Fitting a minibinder to a fimbrial protein

The site on this fimbrial protein from Enterobacteriaceae posed a double chemical problem: its strand edges offered backbone groups in need of hydrogen bonds, while the nonpolar side chains between them needed shelter from water. The starting design was an 82-residue minibinder.

Target sequence: MTLEGIITNSTCDVSVNNGLATLNVGVYKASSFTPNTQQGSVALPVELTNCADETGALIIQGQSASSDPSKQLFTAATGDTVGFMIKDANDVQVAESQNVALDVTSADTNSYSFNVGMGTTDATPAAGSYSVPVTVAYIVN

Starting binder: DSEIWRDFNIYAYILPEEEFESLKPLFGLSDDKLLRFINALENFAEEESRRLPPGESRKYTLTFTTGGKELRLEFPRFRRRR

Here is the predicted structure of the unmutated complex.
Amino acid sequence: MTLEGIITNSTCDVSVNNGLATLNVGVYKASSFTPNTQQGSVALPVELTNCADETGALIIQGQSASSDPSKQLFTAATGDTVGFMIKDANDVQVAESQNVALDVTSADTNSYSFNVGMGTTDATPAAGSYSVPVTVAYIVN
Amino acid sequence: DSEIWRDFNIYAYILPEEEFESLKPLFGLSDDKLLRFINALENFAEEESRRLPPGESRKYTLTFTTGGKELRLEFPRFRRRR
């Protein structure tokens, strides 16, 4: 039984977040949050180089909150209600493992940028530090 | 067919409401402008931390004195778990 849906071949070298292992999306105040609405917008740049000419998509993988059936809230644990939300280059909200179409060319560096902020499914999140791991992948059709 | 993956952590800090409220009288700024100022300090502290050798960290403290008391803000606000 195969547990993965799609395995794609990519020739690209992928750089996410300028090669940095972390993205700090800032300091927020608890009273600023509206449920299911992204607060803040910090760029997450992606560069793809040494690609063949390919049709494909970027995906963002991670844990989504069980309290968010749209899977747009990335959390550290499935029961968490506070985490991160991500928009594509057209300011459209991105769900976990959702395909974000991006075709790449062999001639140039191919660039894409997401926008990242915080979100909740509750009205008032607890103060403190939040950290959520995610994976960015490129999948060739 | 293959995937190319890059893992990373997204992180942020939610400021306690009482801490934010205690800062407001010192600055005389709107909530939005004060929050932007705090974020500028966070960005500065993060930029400086990236220049440190691996495993090293530095805290930056902004100190205010009012009525003989000190209010200290440490940056970066986000703290990695140890």

All structures and binding effects described here were computed, and none has been tested by experiment.

The binder's first strand paired with target strands on both sides, directing Phe8, Ile10, Ala12 and Ile14 into the hydrophobic groove between them. Its second helix lay over target Asn24 and Val27. Each step altered the parent sequence, meaning the best design up to that point.

Step 1 put threonine in place of Ser2, histidine in place of Ala12 and leucine in place of Phe78, making a far poorer predicted binder than the parent. No reliable bound arrangement emerged. Ala12 had sat against target Tyr28, Phe84 and Met118, where histidine may have been too bulky, although its effect was not isolated.

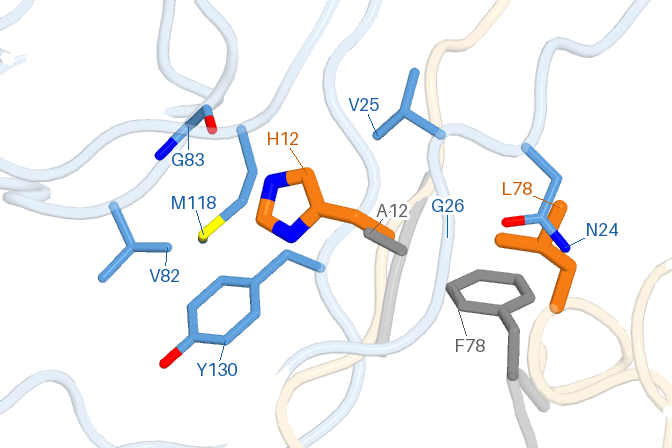
Histidine in place of Ala12 and leucine in place of Phe78, with old side chains gray, new ones orange, and target residues including Val25, Met118 and Tyr130 blue. Dashes in these pictures mark polar contacts in a single prediction; the discussion ignores those that don't recur across predictions.

In step 2, methionine in place of Glu42 was predicted to strengthen binding. On the second helix, glutamate had hydrogen-bonded to target Asn24 and touched target Val27, whereas methionine only grazed them. Elsewhere, binder Asn9 and Leu15 gained hydrogen bonds while other bonds disappeared, so the benefit may have been indirect. Met42 was carried forward.

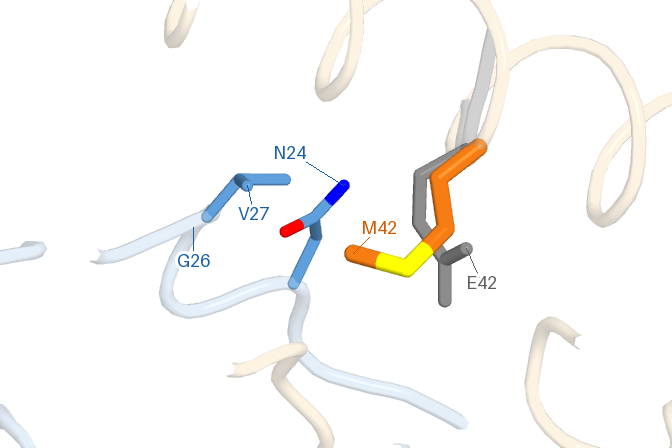
Methionine in place of Glu42 near target Asn24, Gly26 and Val27, with the old binder overlaid on the new pose.

The step 3 mutant, with histidine in place of Arg80, was expected to bind less avidly than the parent. Arginine had made no persistent contact, and histidine reached target Thr22. However, binder Asn9 lost its hydrogen bond to target Ser131 and binder Arg81 left target Ala21, perhaps outweighing that gain.

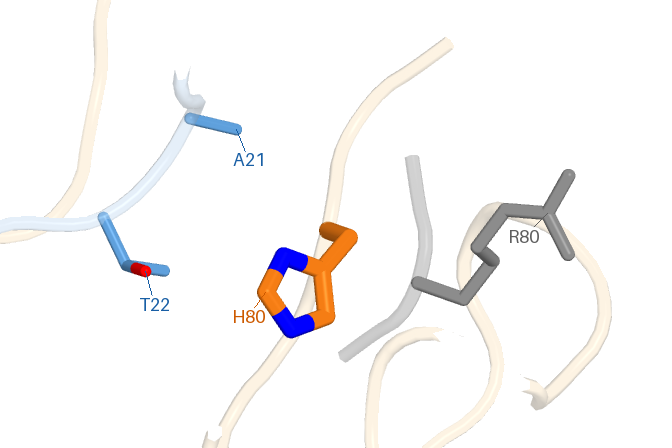
Histidine in place of Arg80 near target Ala21 and Thr22, with the old binder overlaid on the new pose.

In step 4, grafting leucine in place of Phe8 greatly loosened the modelled grip. The ring had occupied a pocket lined by target Val16, Ala21, Leu23, Leu44, Val134 and Val136. Leucine kept the backbone pairing and most of these neighbours but no longer reached target Val136, suggesting that the pocket needed size and shape as well as hydrophobicity.

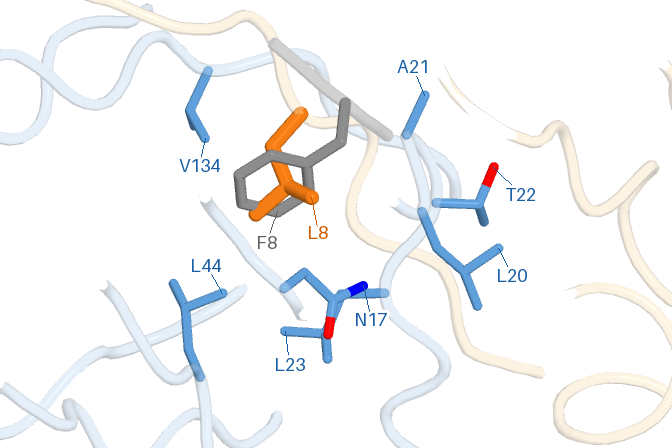
Leucine in place of Phe8 among target Ala21, Leu23, Leu44 and Val134.

Step 5 combined valine in place of Arg6, leucine in place of Phe8 and arginine in place of Tyr11, severely compromising predicted affinity. Valine gained contact with target Val14 and Val16, but leucine again missed target Val136, and Arg11 lacked tyrosine's hydrogen bond to target Asn24. Leu8 had already proved costly alone.

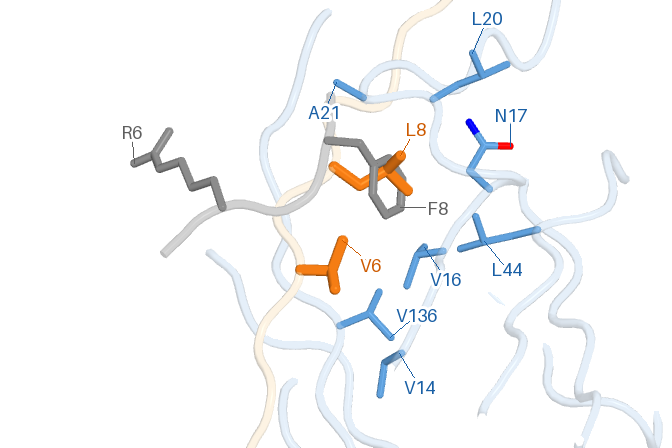
Leucine in place of Phe8 and valine in place of Arg6 near target Val14, Val16, Leu44 and Val136.

Introducing valine in place of Ile14 in step 6 kept predicted affinity about the same. The shorter side chain lost target Pro125 but still met target Ala30, Phe33, Met118, Ala127 and Tyr130, which apparently sufficed. The parent sequence retained isoleucine.

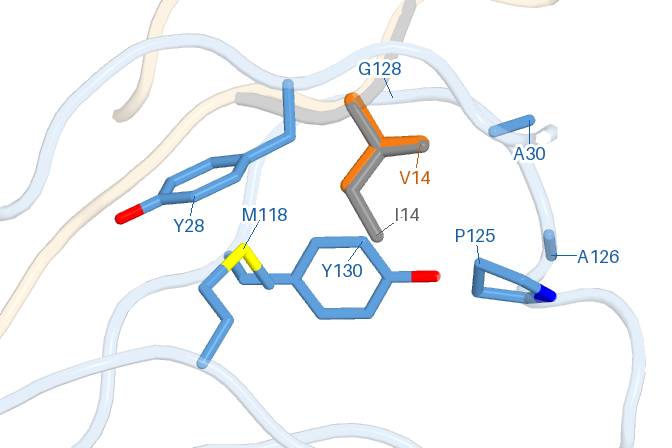
Valine in place of Ile14 beside target Ala30, Met118, Pro125 and Tyr130.

In step 7, glutamate in place of Tyr11, leucine in place of Ile14 and lysine in place of Phe20 made a much poorer predicted binder. The complex could not be modelled with confidence. Removing the ring beside target Leu23, or bringing positive charge near target Lys29, might have contributed.

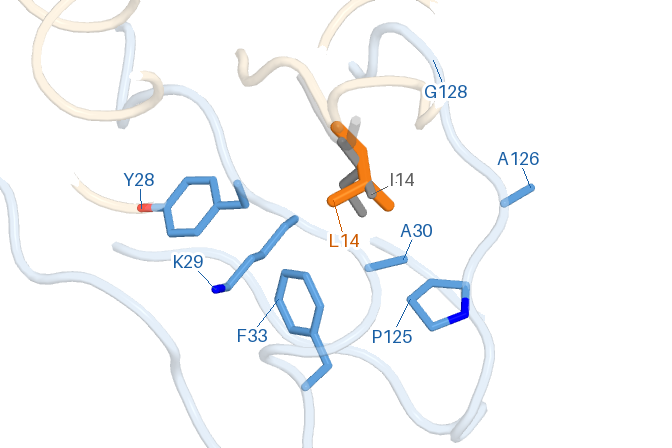
Leucine in place of Ile14 near target Tyr28, Ala30, Phe33 and Pro125.

In step 8, arginine in place of Trp5, threonine in place of Asn9 and methionine in place of Ile10 were together predicted to strengthen binding. Arginine preserved contact with target Thr135 and added a hydrogen bond to target Gln61. Threonine, a good strand former, kept the backbone pairing but lost the hydrogen bond to target Ser131. Flexible methionine remained against target Phe84, Val116 and Val134 while trading target Val25 for Val132. No single substitution could be credited, and all three joined Met42 in the parent sequence.

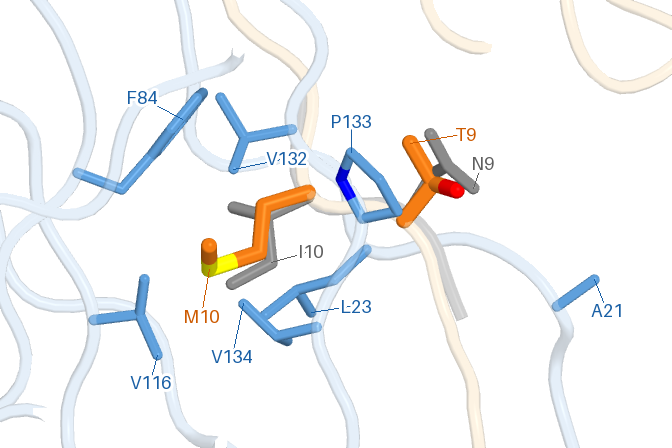
Methionine in place of Ile10 and threonine in place of Asn9 among target Leu23, Phe84, Val116, Val132 and Val134.

The step 9 mutant, with phenylalanine in place of Tyr13, glutamate in place of Phe78 and histidine in place of Arg80, was expected to bind far less avidly. Positions 78 and 80, previously unengaged, formed backbone bonds to target Ala21 and Gly19. Binder Tyr11 meanwhile lost its packing against target Thr22, Leu23 and Asn24, possibly a poor exchange.

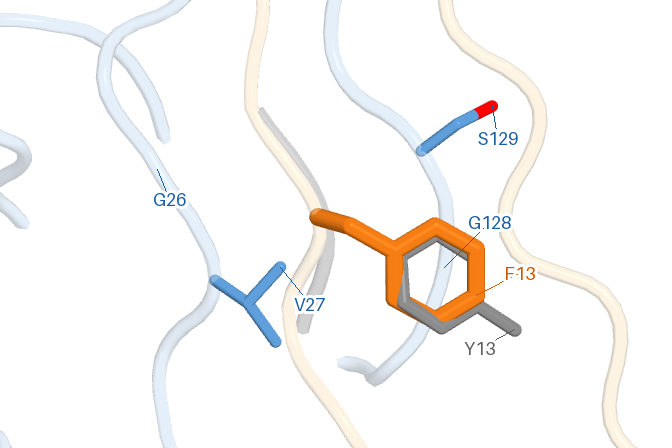
Phenylalanine in place of Tyr13 near target Gly26, Val27, Gly128 and Ser129.

Step 10 grafted on tyrosine in place of Thr9, serine in place of Ala12 and leucine in place of Pro16, sharply loosening the computed grip. Tyrosine added contacts with target Val132 and Pro133, and leucine still touched target Ala127, so lost contacts offered no explanation. Burying serine's hydroxyl against nonpolar target Phe84 and Met118 was one possible cost.

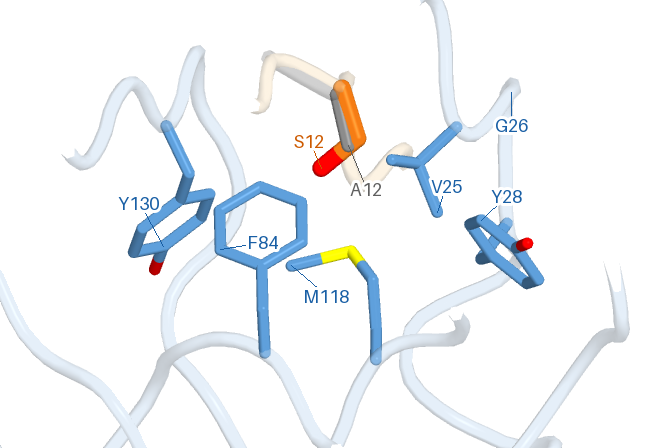
Serine in place of Ala12 among target Tyr28, Phe84, Met118 and Tyr130.

In step 11, asparagine in place of Ile4, valine in place of Arg6 and proline in place of Leu15 left predicted affinity roughly intact. Asparagine gave up target Cys12 and Val14 but added a hydrogen bond to the backbone of target Tyr138. Valine packed against target Val14, where arginine had hydrogen-bonded. Proline, which has no amide hydrogen, lost the backbone bond to target Tyr28. Gains and losses may have cancelled, and none of the three was kept.

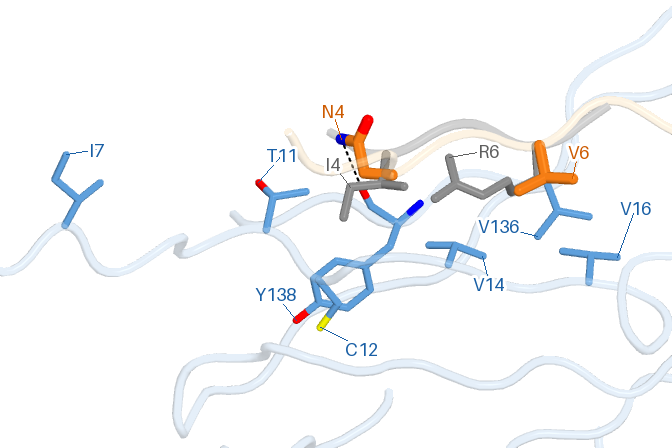
Asparagine in place of Ile4 and valine in place of Arg6 near target Thr11, Val14, Val16 and Tyr138.

Introducing phenylalanine in place of Tyr13 alone, in step 12, lowered predicted affinity. Backbone pairing survived, but contact with target Gly128 did not. The hydroxyl had shown no hydrogen bond to the target, so its value may have lain in fit or solvation.

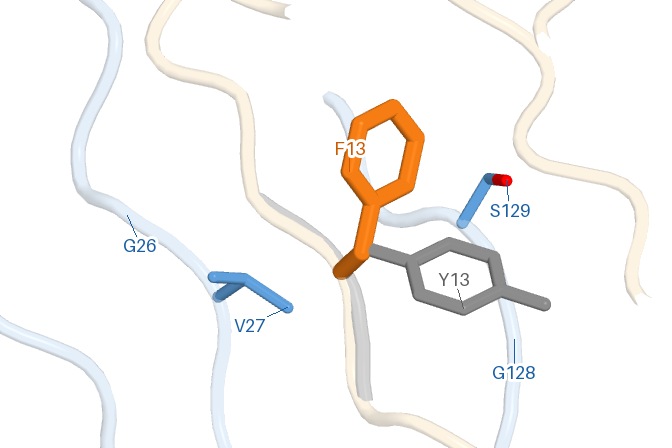
Phenylalanine in place of Tyr13 beside target Gly26, Val27, Gly128 and Ser129.

Relative to the parent, aspartate in place of Leu35 made a far poorer predicted binder in step 13. From the second helix, leucine had covered target Val27 and Lys29, while aspartate merely brushed that valine. A short, charged side chain was probably unable to replace this nonpolar cover, even with a lysine nearby.

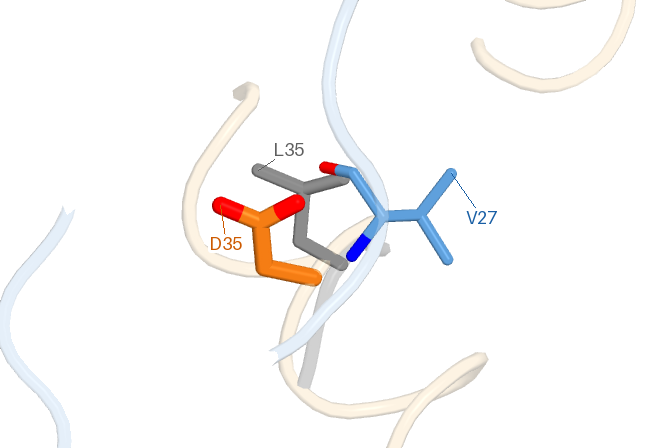
Aspartate in place of Leu35 near target Val27, with the old binder overlaid on the new pose.

In step 14, leucine in place of Ile4, leucine in place of Asn43 and isoleucine in place of Glu46 were predicted to weaken binding greatly. Leu4 lost target Thr11 and Val14, and Glu46's hydrogen bond to target Thr22 vanished. Both new helix residues leaned on target Asn24, perhaps displacing binder Tyr11, which stopped packing there and against target Leu23.

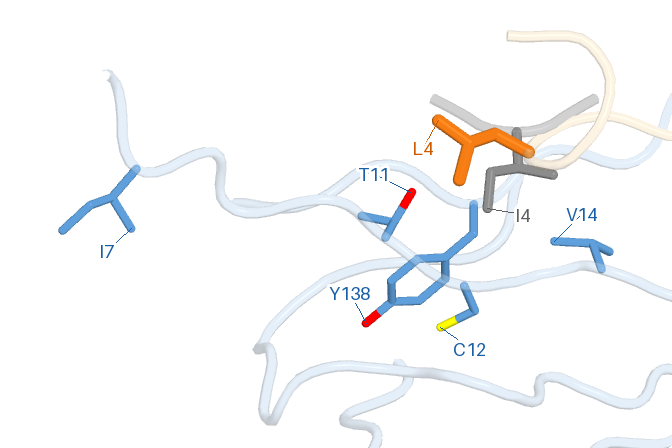
Leucine in place of Ile4 near target Thr11, Cys12, Val14 and Tyr138.

The step 15 mutant, with arginine in place of Tyr11, was expected to bind much less avidly. Arginine held the backbone bonds and still touched target Thr22, but lost the packing against target Leu23 and Asn24 and the hydrogen bond to the latter. A flat ring with a polar tip seemed to suit this strand surface better than a flexible cation.

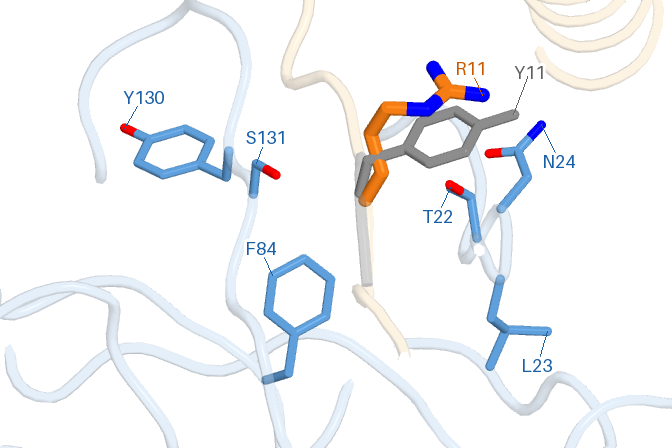
Arginine in place of Tyr11 near target Thr22, Leu23, Asn24 and Ser131.

In step 16, leucine in place of Ile14, serine in place of Leu15 and aspartate in place of Glu21 severely compromised predicted affinity. Leu14 kept isoleucine's neighbours, but serine lost target Val27, and the shorter aspartate lost the salt bridge to target Lys29. Binder Tyr11 also shifted toward target Ser129. These effects could not be separated.

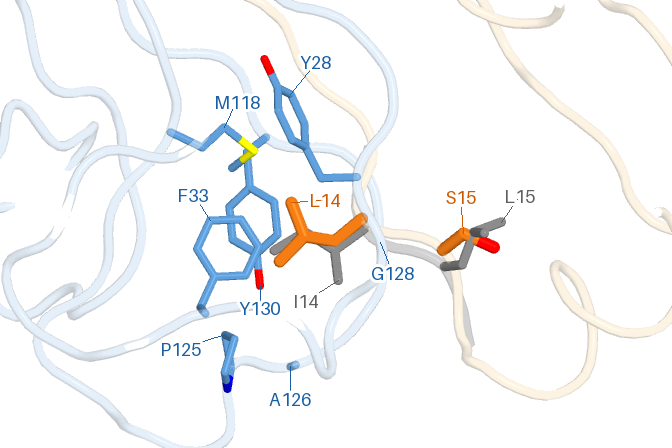
Leucine in place of Ile14 and serine in place of Leu15 near target Tyr28, Phe33, Met118 and Tyr130.

The best design overall came from step 8. It carried Arg5, Thr9, Met10 and Met42 and was predicted to bind far better than the start, with a confidently modelled interface.

Final binder: DSEIRRDFTMYAYILPEEEFESLKPLFGLSDDKLLRFINALMNFAEEESRRLPPGESRKYTLTFTTGGKELRLEFPRFRRRR

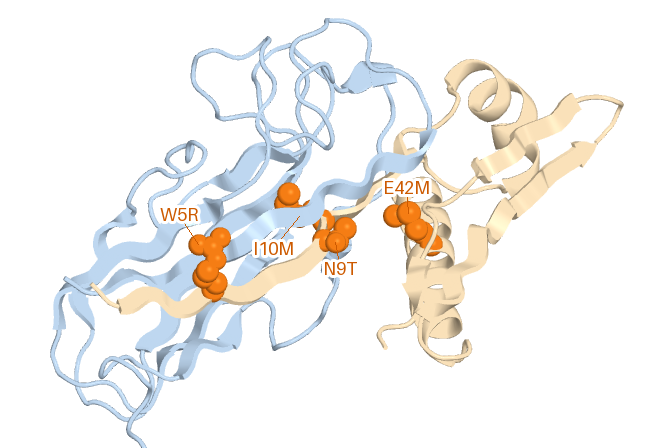
The final complex, with the target pale blue, the binder pale orange and side chains that differ from the start as orange spheres.

For this target, the predictions favored a binder strand paired along both edges, with nonpolar side chains filling the groove: a large ring at position 8, methionine at 10 (tested only with Arg5 and Thr9), probably a small alanine at 12, and isoleucine or valine at 14. Outside the groove, they favored tyrosines at 11 and 13, leucine at 35 over target Val27, and methionine rather than glutamate at 42. Binder positions 4, 6 and 15 tolerated one joint change. The predictions argued against shrinking Phe8, placing charge at 11 or 35, removing the hydroxyl of Tyr13, putting histidine at 80, or adding peripheral contacts at the expense of Tyr11's packing.